Q: The target is a GxxExxY protein from Opitutae: MDEAEIEKLIYKVIGAAMTVHSKIGYGLREKTYERALVVELQHLGIQYSQQSSYPVIYRDVKVDEYIPDLEVEDAVIVDTKTIENIGDYELGQMLTYLRFTQKTTGLIINFKHPSLQWRKVTLTPS

The starting minibinder is: QSEEEIKEMKEALKAARKIIDNGSGSPDFKLLRKIVFAHLDLMEDPNPENAKRLRKLVKKYEERQ

This is the structural model for those sequences.
Amino acid sequence: MDEAEIEKLIYKVIGAAMTVHSKIGYGLREKTYERALVVELQHLGIQYSQQSSYPVIYRDVKVDEYIPDLEVEDAVIVDTKTIENIGDYELGQMLTYLRFTQKTTGLIINFKHPSLQWRKVTLTPS
Amino acid sequence: QSEEEIKEMKEALKAARKIIDNGSGSPDFKLLRKIVFAHLDLMEDPNPENAKRLRKLVKKYEERQ
């Protein structure tokens, strides 16, 4: 998927998340928003995968697993959150995920507040 | 489609992208949501009418900032 197609996909996912947030409001559990976003993606005919597992290996030993909430069109890692703010921890975490999964683009979406928050994260320099 | 029209469409897309990328958590959620969908519409169906609609929404958003 080229850069222009990934960018369009990012805005489709943001639009889907805005629809979810508008329809069900804030204050629910994180998993509720994740599941609702998946339903909206299905409605829009957008391909997705949940629960892909990426092992973290150090000196030939598996020390952890990363399981993204959502991979969209095998191109974009999407994390759904219900946190106070998207901060440096979440951004650093996404960069690490992009390196492990060999994806270039991630999207963090925070449903906690009356207005939807998001951050697009790219691995490549602009 | 003229070179001028293509340039105007690209400028509208660029302005909307900047607004959306910087608009996380905006209290003007309704207008921002309209911009997101107008931006998608122009990307899906490039034409002068969609470009004009997006430009108007972008101008309205910028005036409220």

A: All structures and effects on binding described here are computed predictions, not measurements.

Q: How do the binder substitutions S24F, R33L, L40I and M43Q fare? Loop residue S24 hydrogen-bonds to the backbone of target W118, while the others, in helix 2, touch target M18, Y11, K12 and K8.

A: The variant is predicted to be strongly deleterious, with no reliable binding mode. Phenylalanine cannot supply serine's hydrogen bond, which may contribute.

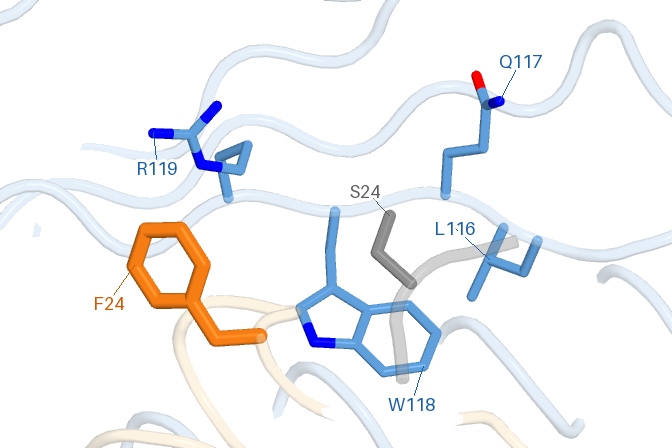
S24F superimposed near target L116, Q117, W118 and R119, with the old side chain gray, the new orange and the target blue. The close-ups each come from a single predicted structure, whose polar contacts are dashed; the text goes by what most predictions agree on, which may be fewer bonds.

Q: What about R17N, I20E, G23Q and L32F? R17 forms a salt bridge with target E7, I20 lies against target Y11 and W118, G23 grazes W118, and L32 meets target M18 and W118.

A: These are predicted to be highly deleterious, leaving the binder's placement uncertain. Putting a charge against aromatic rings with I20E is one plausible cost.

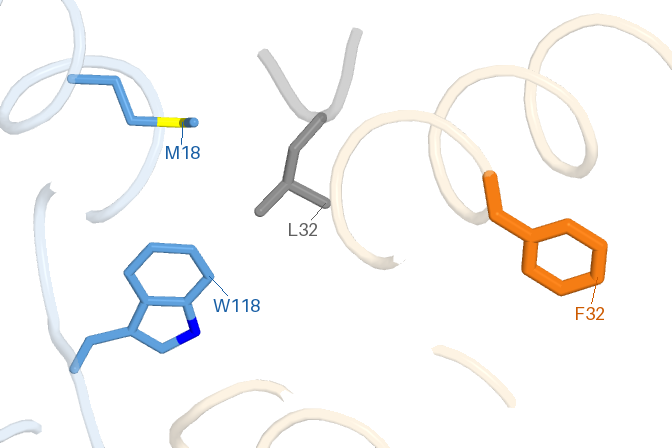
L32F superimposed beside target M18 and W118.

Q: And L32S, V36A and E44R? L32 and V36 cover target M18, and E44 pairs with target K8 and K12.

A: The predicted effect is severely deleterious. The binder docks differently, with A36 on target Y89 and R44 on target T96. Smaller side chains and a reversed charge probably undermine the original site.

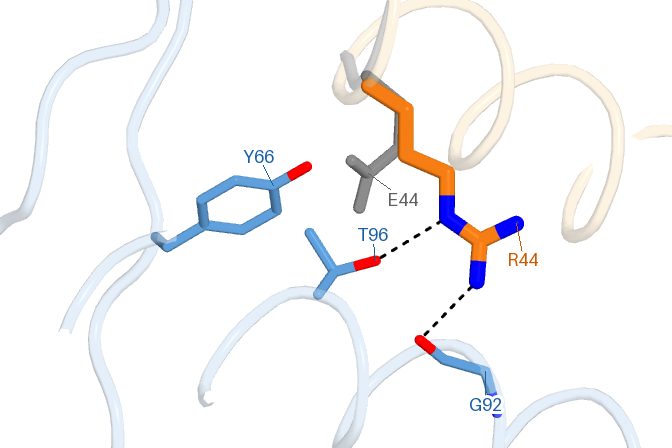
E44R superimposed near target Y66, G92 and T96.

Q: What of S24M, F37P and L40K? S24 bonds to target W118, F37 rests on target G15, and L40 on target Y11 and K12.

A: This set is predicted to be very deleterious, and no dependable complex emerges. Proline may distort helix 2, and lysine may repel target K12.

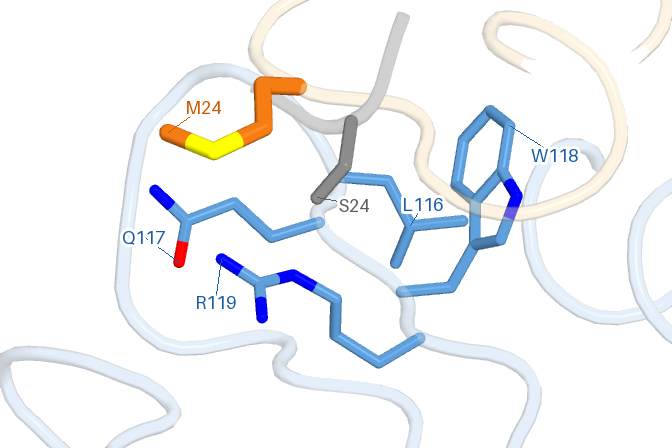
S24M with target L116, Q117, W118 and R119.

Q: How about D21W, P27Y, F29I and L32I? D21 hydrogen-bonds to target Y11, P27 brushes target S115, and F29 and L32 both touch target M18.

A: They are predicted to be deleterious. W21 spreads across target I10, Y11, I14 and W118 to K120, but both isoleucines touch target W118 instead of M18. Uncovering that methionine may outweigh the added packing.

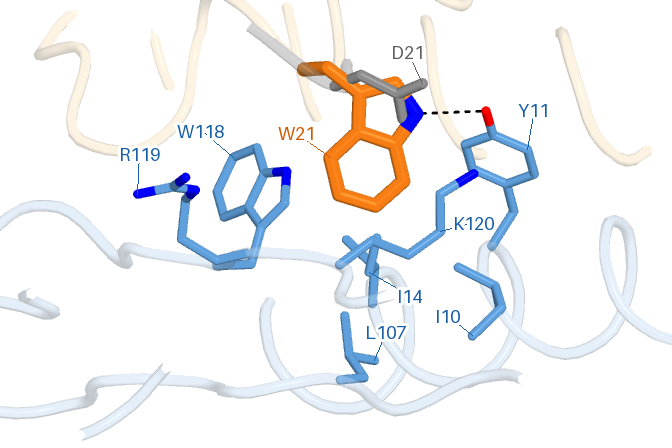
D21W among target I10, Y11, I14, L107, W118, R119 and K120.

Q: D21 and S24 hydrogen-bond to target Y11 and W118. What do D21S and S24Q do?

A: The pair is predicted to be strongly deleterious. Both bonds vanish, as does the backbone bond from binder G25 to target L116. Polarity alone seems insufficient without the right reach.

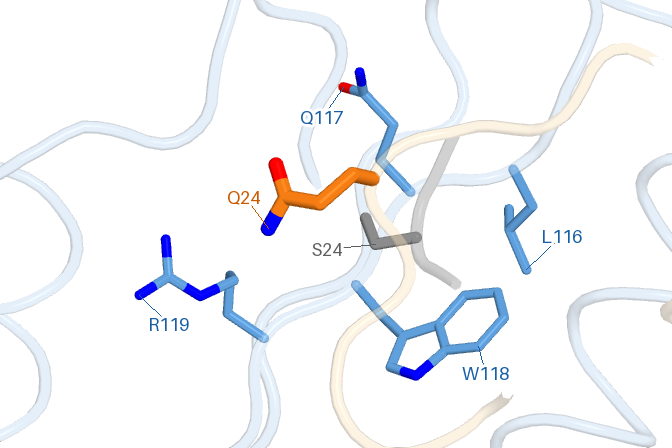
S24Q with target L116, Q117, W118 and R119.

Q: What about F29P and R33F in helix 2? Both original residues touch target M18, and F29 also meets target L116.

A: This variant is predicted to be beneficial and becomes the current lead. P29 touches target S115, while binder F33 and F37 pack against M18, although binder G25 and S26 lose their backbone bonds. Phenylalanine plausibly suits methionine better than arginine does, and proline may suit the start of the helix, but their contributions are not separated.

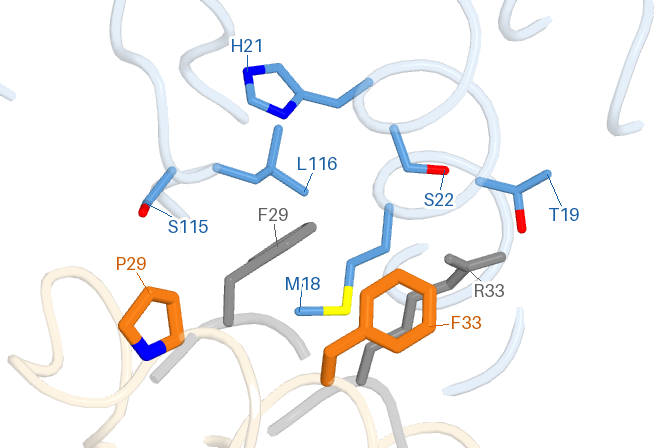
F29P and R33F with target M18, T19, H21, S22, S115 and L116.

Q: On that lead, how do I20M, L40K and E44L fare? I20 touches target Y11 and W118, L40 touches target Y11 and K12, and E44 pairs with K12.

A: The prediction is severely deleterious, with no settled placement. Removing an acid and adding a base beside K12 probably hurts.

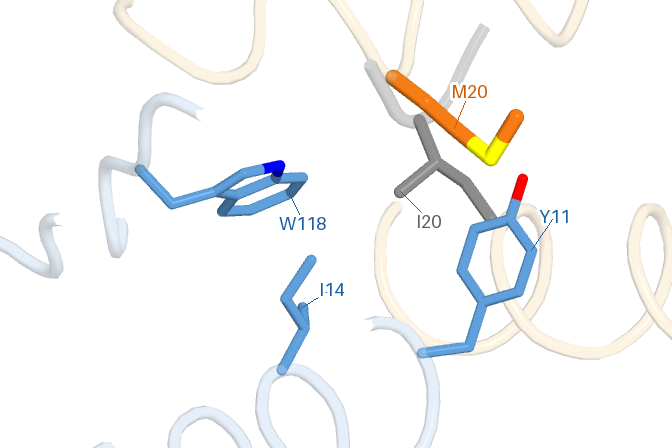
I20M with target Y11, I14 and W118.

Q: And R17V, F33W, F37L and M43E? R17 touches target Y11, F33 and F37 cover target M18, and M43 meets target K8.

A: Together they are predicted to be highly deleterious. W33 gains a hydrogen bond to target T19, but L37 loses contact, E43 only skims K8, and binder I20 leaves target W118. The lost packing may matter more than the new bond.

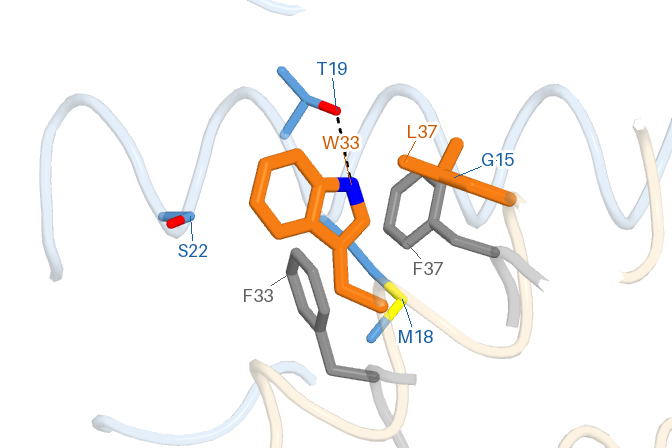
F33W and F37L with target G15, M18, T19 and S22.

Q: What about R17K and L40V? R17 lies against target Y11, and L40 against target Y11 and K12.

A: These are predicted to be deleterious. V40 keeps its partners, and K17 forms a salt bridge with target E7 but sits near positive target K120. Binder F37 also leaves target M18, while the loop's backbone bonds return. These mixed changes give no clear cause.

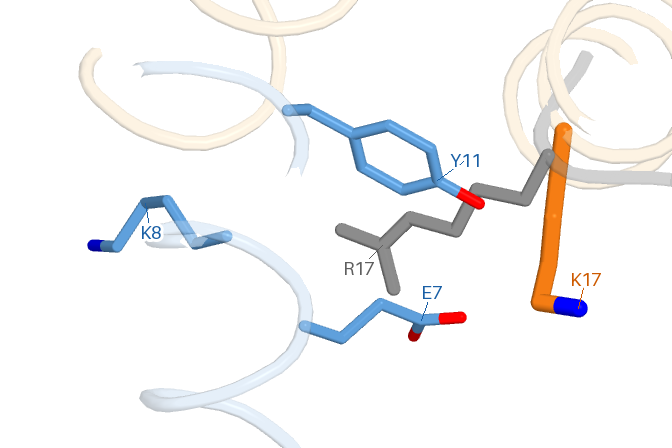
R17K with target E7, K8 and Y11.

Q: Both R17 and I20 touch target Y11, and I20 also meets target W118. What happens with R17L and I20K?

A: A strongly deleterious effect is predicted, without a credible binding mode. Lysine's charge probably fits poorly where isoleucine packed.

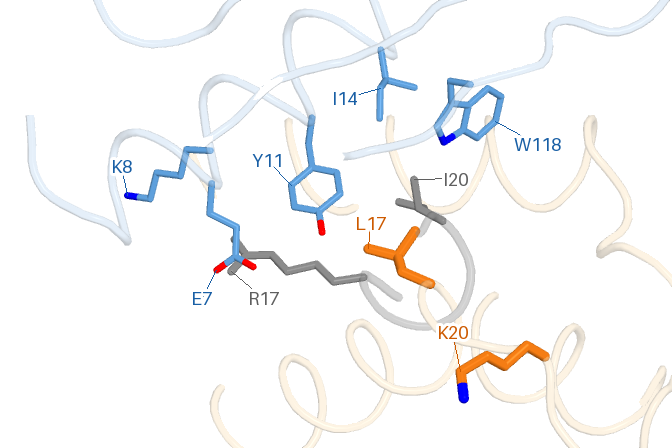
I20K and R17L superimposed near target E7, K8, Y11, I14 and W118.

Q: How about I20L, S24T and V36E? I20 and S24 engage target W118, and V36 touches target I14 and M18.

A: This combination is predicted to be very deleterious, and the docking is unresolved. Glutamate on a hydrophobic patch is a likely liability, though the subtler substitutions could also contribute.

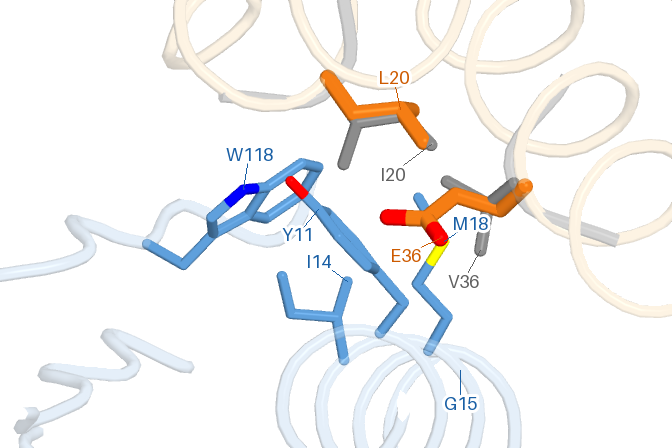
V36E and I20L superimposed near target Y11, I14, G15, M18 and W118.

Q: What of A16G with R17K and L40V? A16 has no lasting target contact, R17 touches target Y11, and L40 touches target Y11 and K12.

A: The trio is predicted to be beneficial and becomes the current lead. K17 pairs with target E7, V40 keeps its partners, and binder G25 and S26 bond to target L116 and S115 again. Only A16G distinguishes this from the deleterious pair, so it makes the difference here. G16 has no steady contact to explain why; it may subtly adjust helix 1.

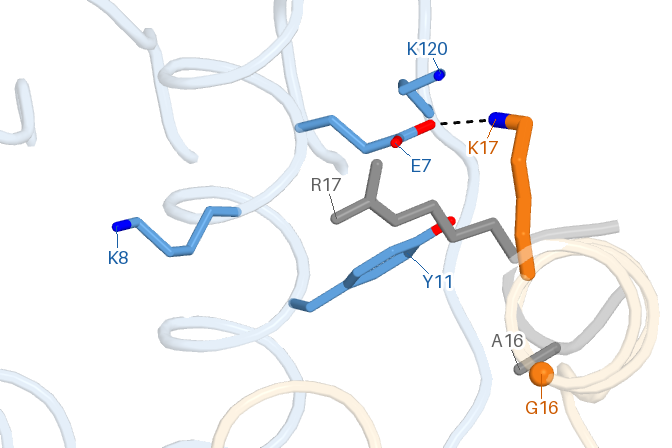
R17K and A16G with target E7, K8, Y11 and K120.

Q: What do G25I and L32S do to this lead? G25 bonds to the backbone of target L116, and L32 covers target M18 and W118.

A: They are predicted to be severely deleterious. The loop's hydrogen bonds to target S115, L116 and W118 disappear, and S32 scarcely reaches M18. The loop may need a backbone shape that glycine adopts easily.

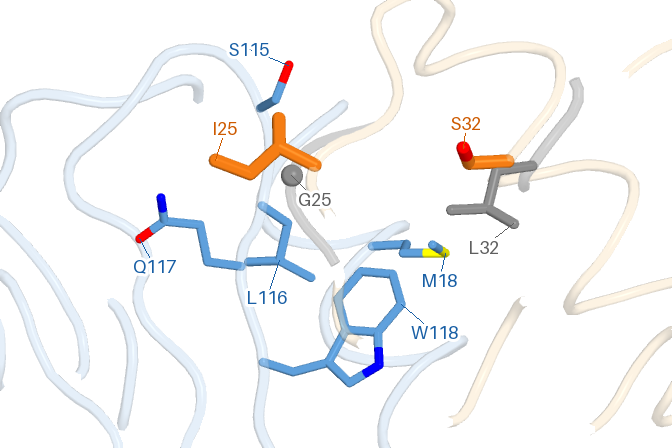
G25I and L32S with target M18, S115, L116, Q117 and W118.

Q: And S24T, G25M, F37M and E44A? S24 and G25 bond to target W118 and L116, F37 rests on target G15, and E44 pairs with target K12.

A: The predicted result is highly deleterious. All the new residues make faint contact at most, suggesting that both the loop and helix 2 lose their hold.

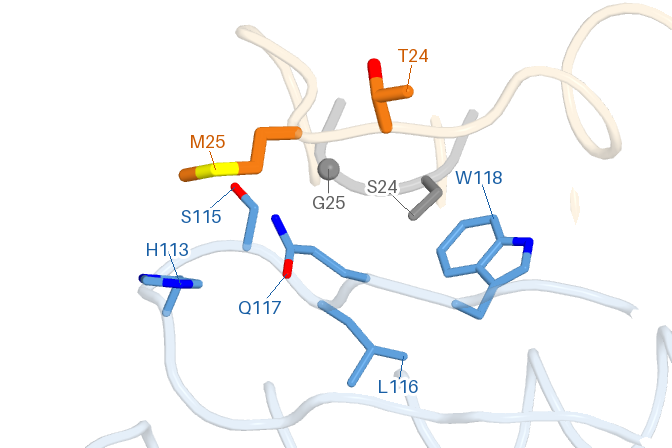
S24T and G25M with target H113, S115, L116, Q117 and W118.

Q: What about G23A and K56E? G23 grazes target W118, while K56, in helix 3, makes no steady contact.

A: This pair is predicted to be deleterious. The contacts are essentially unchanged and do not explain it.

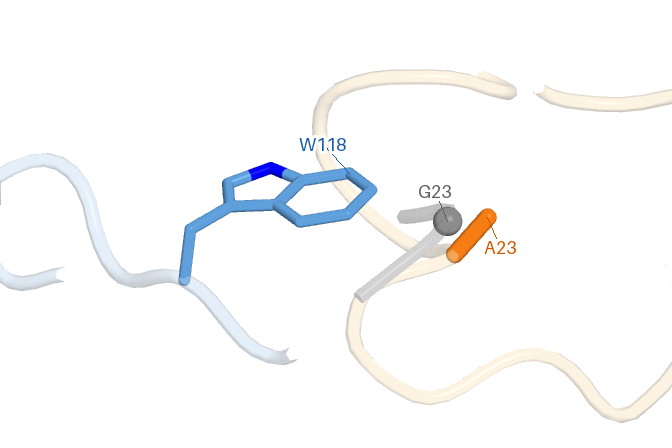
G23A beside target W118.

Q: How do L32F and V36S fare? Both original residues touch target M18, and L32 also meets target W118.

A: They are predicted to be strongly deleterious. F32 reaches target Y11, I14 and G15 as well, but the binder shifts, and its K17, D21 and S24 lose contacts. A larger ring beside a less hydrophobic neighbor may pull the interface out of register.

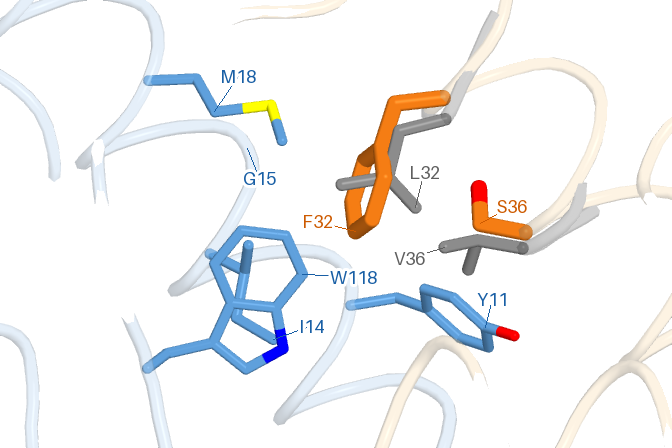
L32F and V36S superimposed near target Y11, I14, G15, M18 and W118.

Q: What about Q1L, I6K, F37Q and Y61W? Of these positions, only F37 steadily touches the target, at G15.

A: The variant is predicted to be beneficial and becomes the current lead. None of the new residues holds a target contact, but binder F33 now covers target G15, and V36 moves from target M18 to Y11. Repacking may help, though no single substitution can be credited.

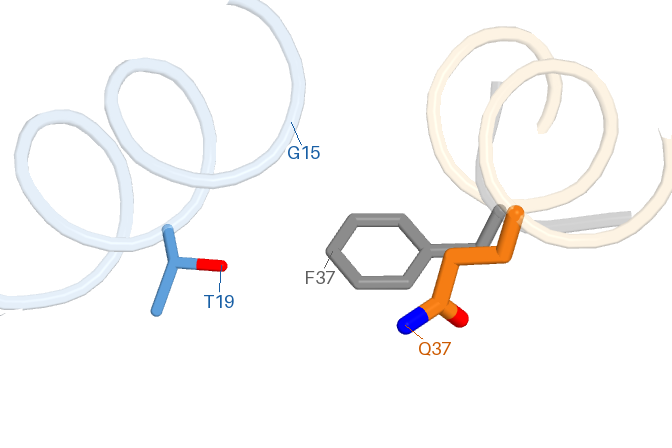
F37Q with target G15 and T19.

Q: Which design is best overall?

A: That lead, carrying Q1L, I6K, A16G, R17K, F29P, R33F, F37Q, L40V and Y61W, is predicted to bind far better than the start, with a confidently modelled interface: LSEEEKKEMKEALKAGKKIIDNGSGSPDPKLLFKIVQAHVDLMEDPNPENAKRLRKLVKKWEERQ

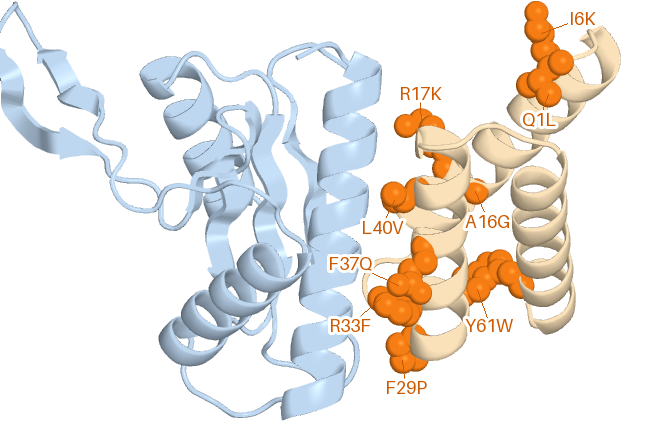
The final complex, with the target pale blue, the binder pale orange and the substituted side chains as orange spheres.

Q: What does this target want from a binder?

A: The predictions favor hydrophobic binder residues I20, L32, F33, V36 and V40 over target Y11, G15, M18 and W118. They favor a loop of small residues, S24, G25 and S26, hydrogen-bonding to target W118, L116 and S115. Around the edges, binder K17 pairs with target E7, binder E44 with target K12, and binder D21 bonds to target Y11, while binder H39 and M43 pack against target Y11 and K8.

They disfavor larger residues at binder positions 24 and 25, charges at 20, 36 and 40, replacing L32, and losing the acid at 44. Extra contacts appear not to pay when they displace existing ones. Because substitutions come in groups, these preferences for individual positions remain inferences.